The starting design is a 76-residue minibinder aimed at a DUF433 domain-containing protein from Candidatus Moduliflexota.

Target sequence: MNTFHEIATEHPYIVKIAGICGGCPIIKTTRTPVQAIVEYYRLGLNAYEILTELSHITEAQLHDALSYFYDHKEEIEAGIEADHQVIRQHEHAQRQNTEGNASA

Starting design: MSESEKLLEAMKKLKKILIDALKNGSSVSLEELKAPMREINRGYSSLDEESPNAEELDKEYRLVVTLYVIFRIKNR

This is the structural model for those sequences.
């Protein structure tokens, strides 16, 4: 079983734990990745709307996660892009099946 | 079925629905997906750190969140 070695950051609610989310930054006590919050934020949701989707976090945790993102943009954006790349491969497989069946 | 196994099943089910909807322009509306996604968000947050499926749950969660956000962008 993994040992849970928490690594604090300069943001009081944001930690990294090896074995959780591949060590990506998460909101302490929740497993919620900072990058997930950033994806909702970049969708255009305001704080209230994000808290409706993620009803388990507090306003303080939400704003601390966004603050972490502003301090660590390259890190968070790389994590988001990696996940989007996995999705694009799924889309390409699905599209090829559909295009293979389509005829003029 | 354990709580973590039920959660993983819910994530994979929603992931499949989202992939199909994005590929085929499905009749599934955003309103129909909000509650399942919110339940997944809460379940994942409360997941026991000692869950035997934790690594897979972490990966599937990030994928379903990413798919859900992409779906919302395309349906705005």
């Amino acid at each position: 079983m993994n040992t849970f070695h928490e690594i604090a950051t300069e943001h009081p609610y944001i930690v990294k734990i090896a074995g959780i989310c591949g060590g990506c930054p998460i909101i302490k006590t929740t497993r919620t990745p900072v990058q997930a919050i950033v994806e909702y934020y970049r969708l255009g949701l305001n704080a209230y709307e994000i808290l409706t989707e993620l009803s388990h976090i507090t306003e303080a945790q939400l704003h601390d996660a966004l603050s972490y993102f502003y301090d660590h943009k390259e890190e968070i954006e790389a994590g988001i892009e990696a996940d989007h790349q996995v999705i694009r491969q799924h889309e390409h497989a699905q599209r090829q099946n559909t295009e293979g069946n389509a005829s003029a | 079925m354990s709580e973590s196994e039920k959660l993983l099943e819910a994530m994979k089910k929603l992931k499949k629905i989202l992939i199909d909807a994005l590929k085929n322009g499905s009749s599934v509306s955003l309103e129909e997906l909000k509650a399942p996604m919110r339940e997944i968000n809460r379940g994942y947050s409360s997941l026991d750190e000692e869950s035997p499926n934790a690594e897979e749950l972490d990966k599937e969660y990030r994928l379903v969140v990413t798919l859900y956000v992409i779906f919302r962008i395309k349906n705005r």

The binder's third helix lies across target P33, A36, Y40, L43 and I87. Its second helix and the following loop meet target E53, H56, R31, F4 and I20. All structures here are computer models, and every effect on binding is a prediction drawn from them, not a measurement.

## Mutant 1: position 62

Binder R62 touches target C21 and forms a salt bridge with target D83. What does R to M at position 62 do?

Predicted binding is unchanged, so the starting design remains the current lead. Methionine settles against target P33, Q35 and A36, which may offset the lost bridge.

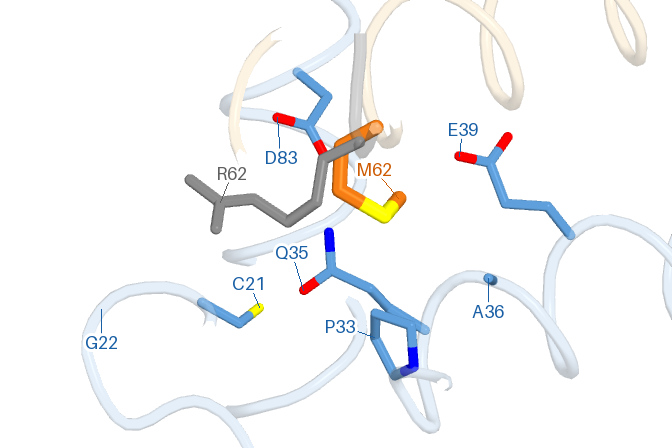
R to M at position 62 near target C21, P33 and D83, with the old side chain gray, the new one orange and target residues blue. Throughout, dashed lines are the polar contacts of just the one model drawn; some don't hold up in repeat predictions, and the text doesn't count them.

## Mutant 2: position 44

Binder Y44 rests against target R31. How does Y to H at position 44 fare?

The mutant outperforms the start in silico and becomes the current lead. Histidine also rests against R31, so the contacts don't explain the gain; a smaller ring may simply fit better.

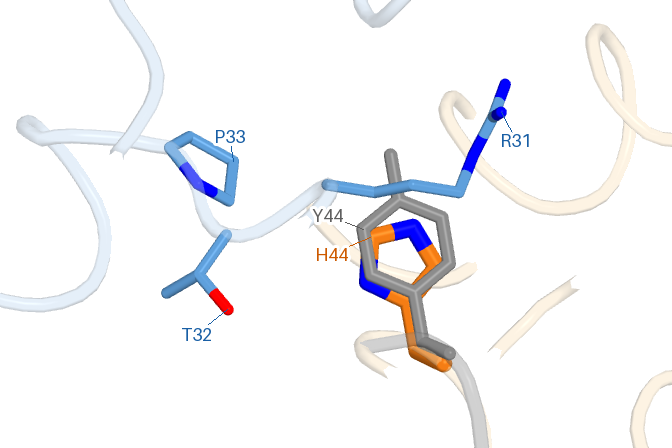
Y to H at position 44, with target R31, T32 and P33.

## Mutant 3: position 62

In the current lead, R62 touches target C21, P33 and Q35 and pairs with target D83. What follows from R to K at position 62?

It ranks level in silico and is not kept. Lysine retains only the P33 contact. As with methionine, the bridge to D83 appears dispensable.

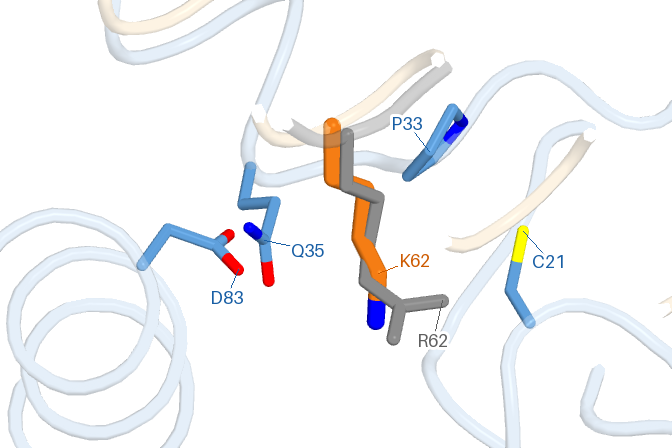
R to K at position 62, with target C21, P33, Q35 and D83.

## Mutant 4: positions 45, 48 and 72

Binder S45 hydrogen-bonds to target H56, D48 has no steady partner, and R72 touches target L43 while pairing with target E53. What happens with S to A at position 45, D to A at position 48 and R to Y at position 72?

Predicted binding is improved, and all three substitutions enter the current lead. Binder A45 stays against H56 and gains a backbone-to-backbone hydrogen bond with target R31, which A48 grazes. Binder Y72 covers target L43 and L45, a plausible home for an aromatic ring. No single substitution can be credited.

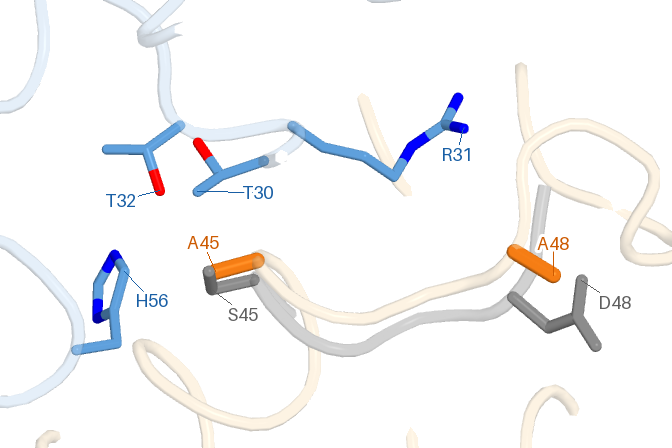
S to A at position 45 and D to A at position 48, with target R31 and H56.

## Mutant 5: position 50

Binder E50 only brushes target N2. Does E to G at position 50 matter?

Predicted binding holds steady, and the current lead stays. Glycine has no stable contact, but there was probably little to lose.

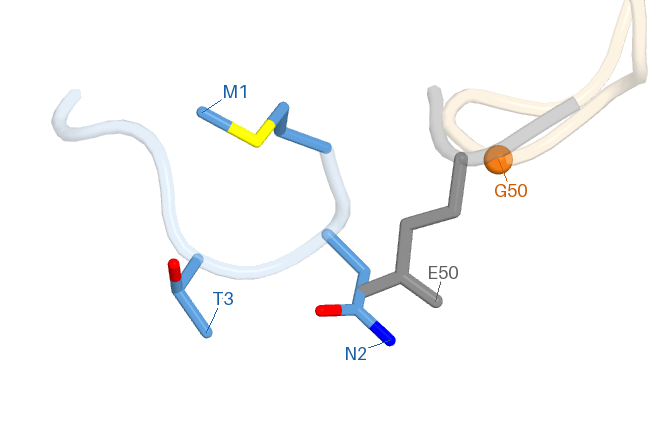
E to G at position 50, with target M1, N2 and T3.

## Mutant 6: positions 65, 68 and 72

Binder V65 meets target A36 and E39, Y68 meets target Y40, and Y72 meets target L43 and L45. What comes of V to N at position 65, Y to M at position 68 and Y to V at position 72?

This is a far poorer predicted binder and is dropped. Asparagine hydrogen-bonds to Y40, but methionine finds no steady partner and valine reaches only L43. Thinner nonpolar packing along the helix is the likely cost.

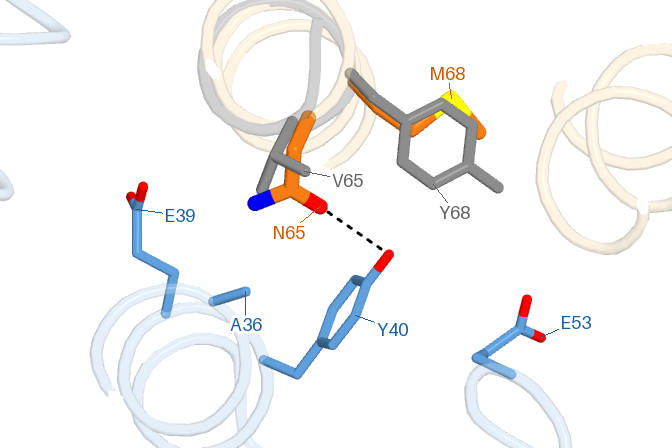
V to N at position 65 and Y to M at position 68, with target A36, E39 and Y40.

## Mutant 7: position 70

Binder I70 lies against target H84. What is the effect of I to K at position 70?

Predicted binding is about the same, so isoleucine stays. Lysine keeps the H84 contact, perhaps through the hydrocarbon part of its side chain.

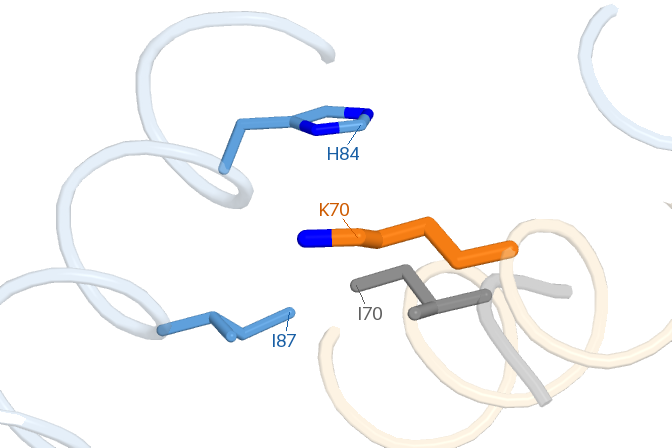
I to K at position 70, with target H84 and I87.

## Mutant 8: positions 41, 44 and 67

Binder N41 hydrogen-bonds to target Y40 and the E53 backbone and touches target L54. Binder H44 meets target R31, and L67 meets target I87. Where do N to R at position 41, H to Q at position 44 and L to W at position 67 leave the design?

It underperforms badly in silico and is discarded. Arginine loses both hydrogen bonds, glutamine only skims R31, and tryptophan has no steady contact. Binder A45's backbone bond to R31 also goes, so the damage may be shared among several sites.

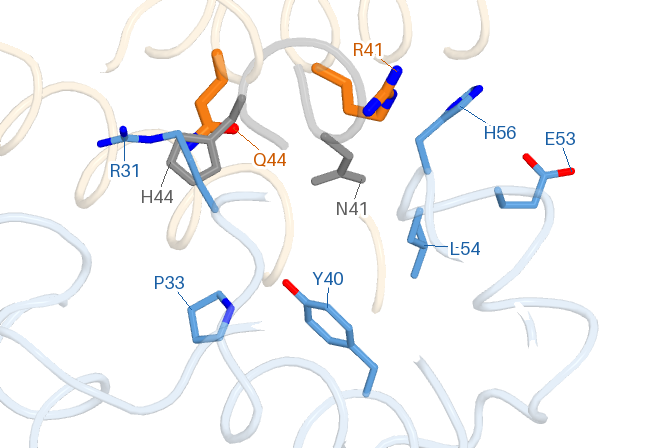
N to R at position 41 and H to Q at position 44, with target R31, Y40 and E53.

## Mutant 9: positions 61, 67 and 70

Binder Y61, L67 and I70 touch target P33, I87 and H84, respectively. What about Y to N at position 61, L to F at position 67 and I to E at position 70?

Predicted binding is sharply reduced, and none is kept. Phenylalanine and glutamate both touch I87, but asparagine leaves P33 and the A45 backbone bond disappears. Aromatic rings stack well on proline, so losing Y61 is a reasonable, though unproven, cause.

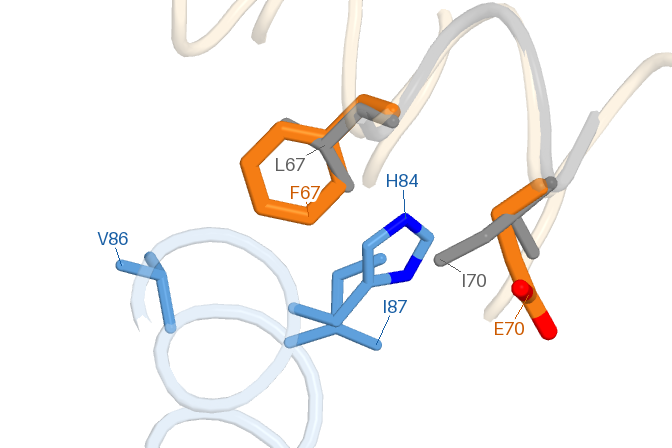
I to E at position 70 and L to F at position 67, with target H84 and I87.

## Mutant 10: positions 48, 49 and 50

In the binder's loop, A48 grazes target R31, E49 lies against target F4 and I20, and E50 brushes target N2. How do A to L at position 48, E to H at position 49 and E to Q at position 50 compare?

The mutant matches the current lead in silico without replacing it. Leucine still grazes R31, histidine keeps F4 and I20, and glutamine reaches F4. The loop's negative charges seem unnecessary.

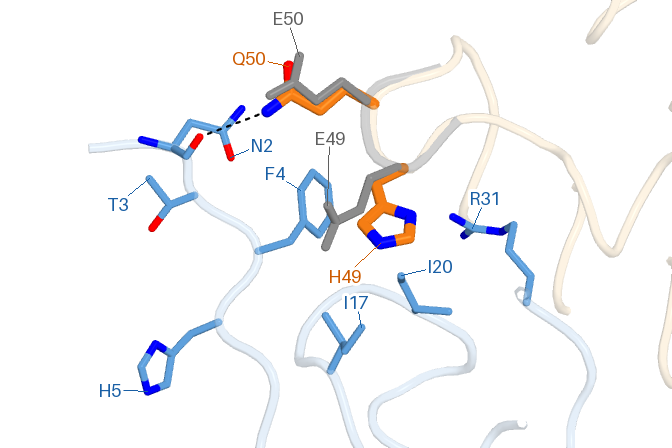
E to H at position 49 and E to Q at position 50, with target F4 and I20.

## Mutant 11: positions 45, 48 and 49

Binder A45 touches target H56 and bonds to the target R31 backbone, A48 grazes R31, and E49 covers target F4 and I20. What results from A to E at position 45, A to S at position 48 and E to V at position 49?

The result is a much poorer predicted binder, which is set aside. Glutamate hydrogen-bonds to H56 but loses the backbone bond, while serine and valine only skim R31. Valine may be too short to reach F4 and I20.

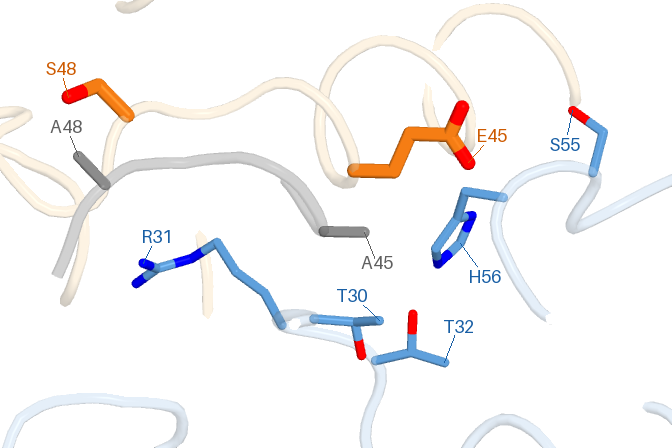
A to E at position 45 and A to S at position 48, with target R31 and H56.

## Mutant 12: positions 49, 68 and 72

Binder E49 touches target F4 and I20, Y68 touches target Y40, and Y72 touches target L43 and L45. How does the design respond to E to L at position 49, Y to R at position 68 and Y to E at position 72?

Predicted binding is reduced, so the current lead stands. Leucine keeps I20 and bonds to target R31 through its backbone, but loses F4. Glutamate loses L45. Arginine hydrogen-bonds to Y40 and pairs with target E53, while binder R38 loses its own bridge there. The new polar links apparently fail to repay these losses.

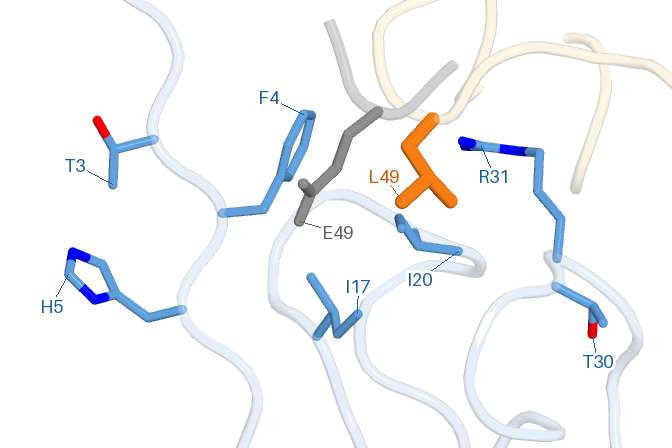
E to L at position 49, with target F4, I20 and R31.

## Mutant 13: positions 47, 58 and 62

Binder L47 rests against target R31. Binder D58 forms a salt bridge with R31 and hydrogen-bonds to the target C21 backbone, while R62 touches target C21 and Q35 and pairs with D83. What do L to Y at position 47, D to Q at position 58 and R to F at position 62 bring?

The mutant underperforms by a wide margin in silico and is not adopted. Tyrosine stays on R31 and phenylalanine meets C21, Q35 and target P33, but glutamine loses both polar links. Binder E49 also leaves target F4 and I20. Since position 62 tolerated losing its bridge before, D58 is the likelier loss, though it is never tested alone.

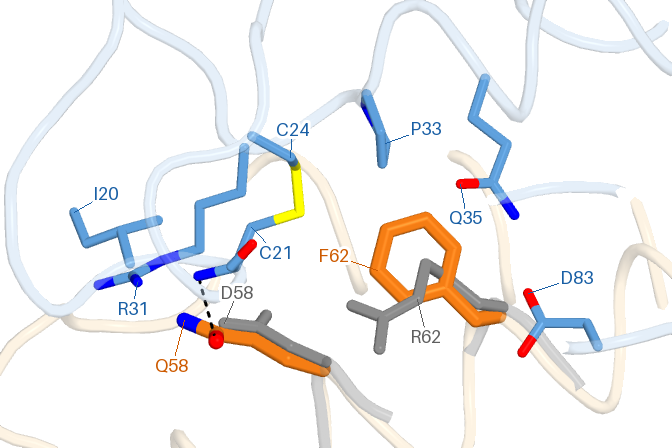
R to F at position 62 and D to Q at position 58, with target C21, R31 and D83.

## Mutant 14: position 19

Binder I19, in the first helix, lightly contacts target H90. What does I to Y at position 19 change?

Predicted binding is essentially unchanged, and isoleucine remains. Tyrosine lies against H90 and target I87, but added contact at this edge seems to count for little.

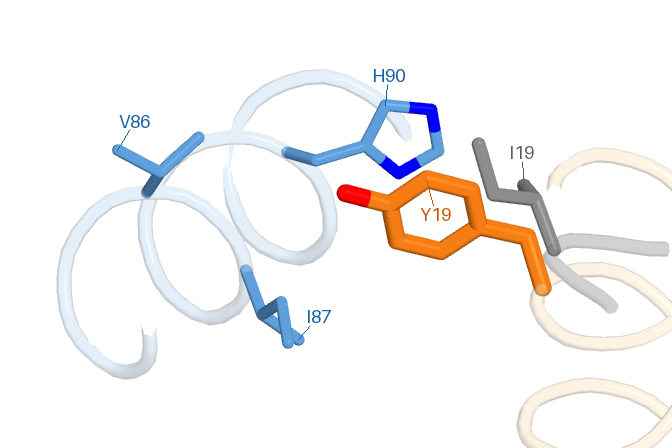
I to Y at position 19, with target V86, I87 and H90.

## Mutant 15: position 49

Binder E49 lies against target F4 and I20. What happens when its charge is reversed by E to K at position 49?

It is neither a better nor a poorer predicted binder, and glutamate stays. Lysine keeps both contacts, suggesting that reach matters more than charge.

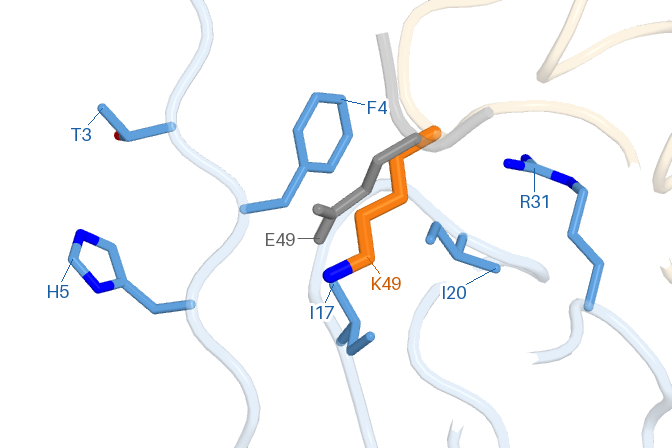
E to K at position 49, with target F4, I20 and R31.

## Mutant 16: positions 47, 54 and 61

Binder L47 rests against target R31, A54 grazes it, and Y61 covers target P33. How do L to A at position 47, A to F at position 54 and Y to K at position 61 fare?

Predicted binding is greatly reduced, and the substitutions are rejected. Phenylalanine reaches R31 and target F4 and I20, while alanine trades side-chain packing on R31 for a backbone hydrogen bond. Lysine leaves P33, again hinting that Y61 matters, although the bulky phenylalanine may also displace the loop.

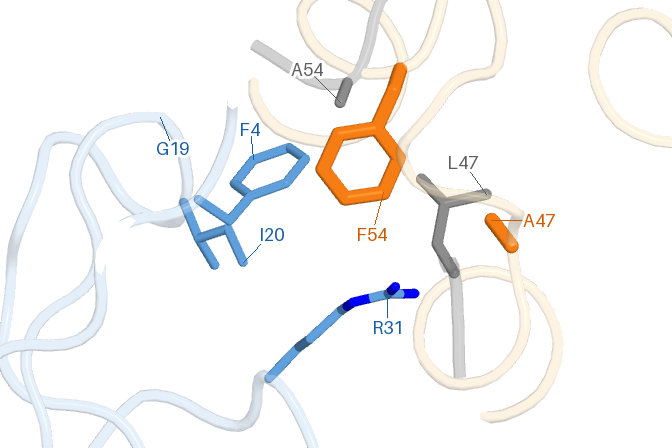
A to F at position 54 and L to A at position 47, with target F4, I20 and R31.

## What the predictions favor

The best design is mutant 4, a better predicted binder than the start, with a confidently modelled interface. It carries H44, A45, A48 and Y72.

Final design: MSESEKLLEAMKKLKKILIDALKNGSSVSLEELKAPMREINRGHASLAEESPNAEELDKEYRLVVTLYVIFYIKNR

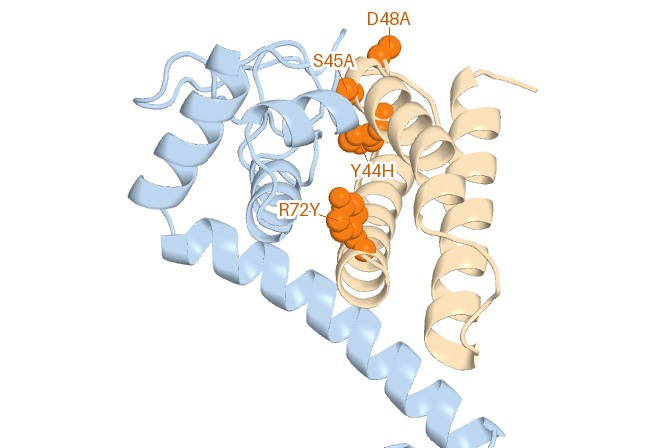
The final complex, with the target pale blue, the binder pale orange and side chains that differ from the start as orange spheres.

Around target R31, the predictions favor histidine over tyrosine at binder position 44. They also appear to favor small A45 with its backbone bond, L47 for packing and acidic D58 for a salt bridge. Nearby, binder N41 supplies hydrogen bonds to target Y40 and E53.

Along the third helix, they favor binder tyrosines at 61, 68 and 72, against target P33, Y40 and the L43/L45 patch, with nonpolar V65 and L67 alongside. Apart from position 44, these preferences rest on combined substitutions.

Binder position 49 seems to need a side chain that reaches target F4 and I20, whatever its charge. Positions 19, 50, 62 and 70 tolerate the single substitutions tried. The predictions argue against giving up the aromatic packing or disturbing the bonds around target R31, even in exchange for new contacts elsewhere.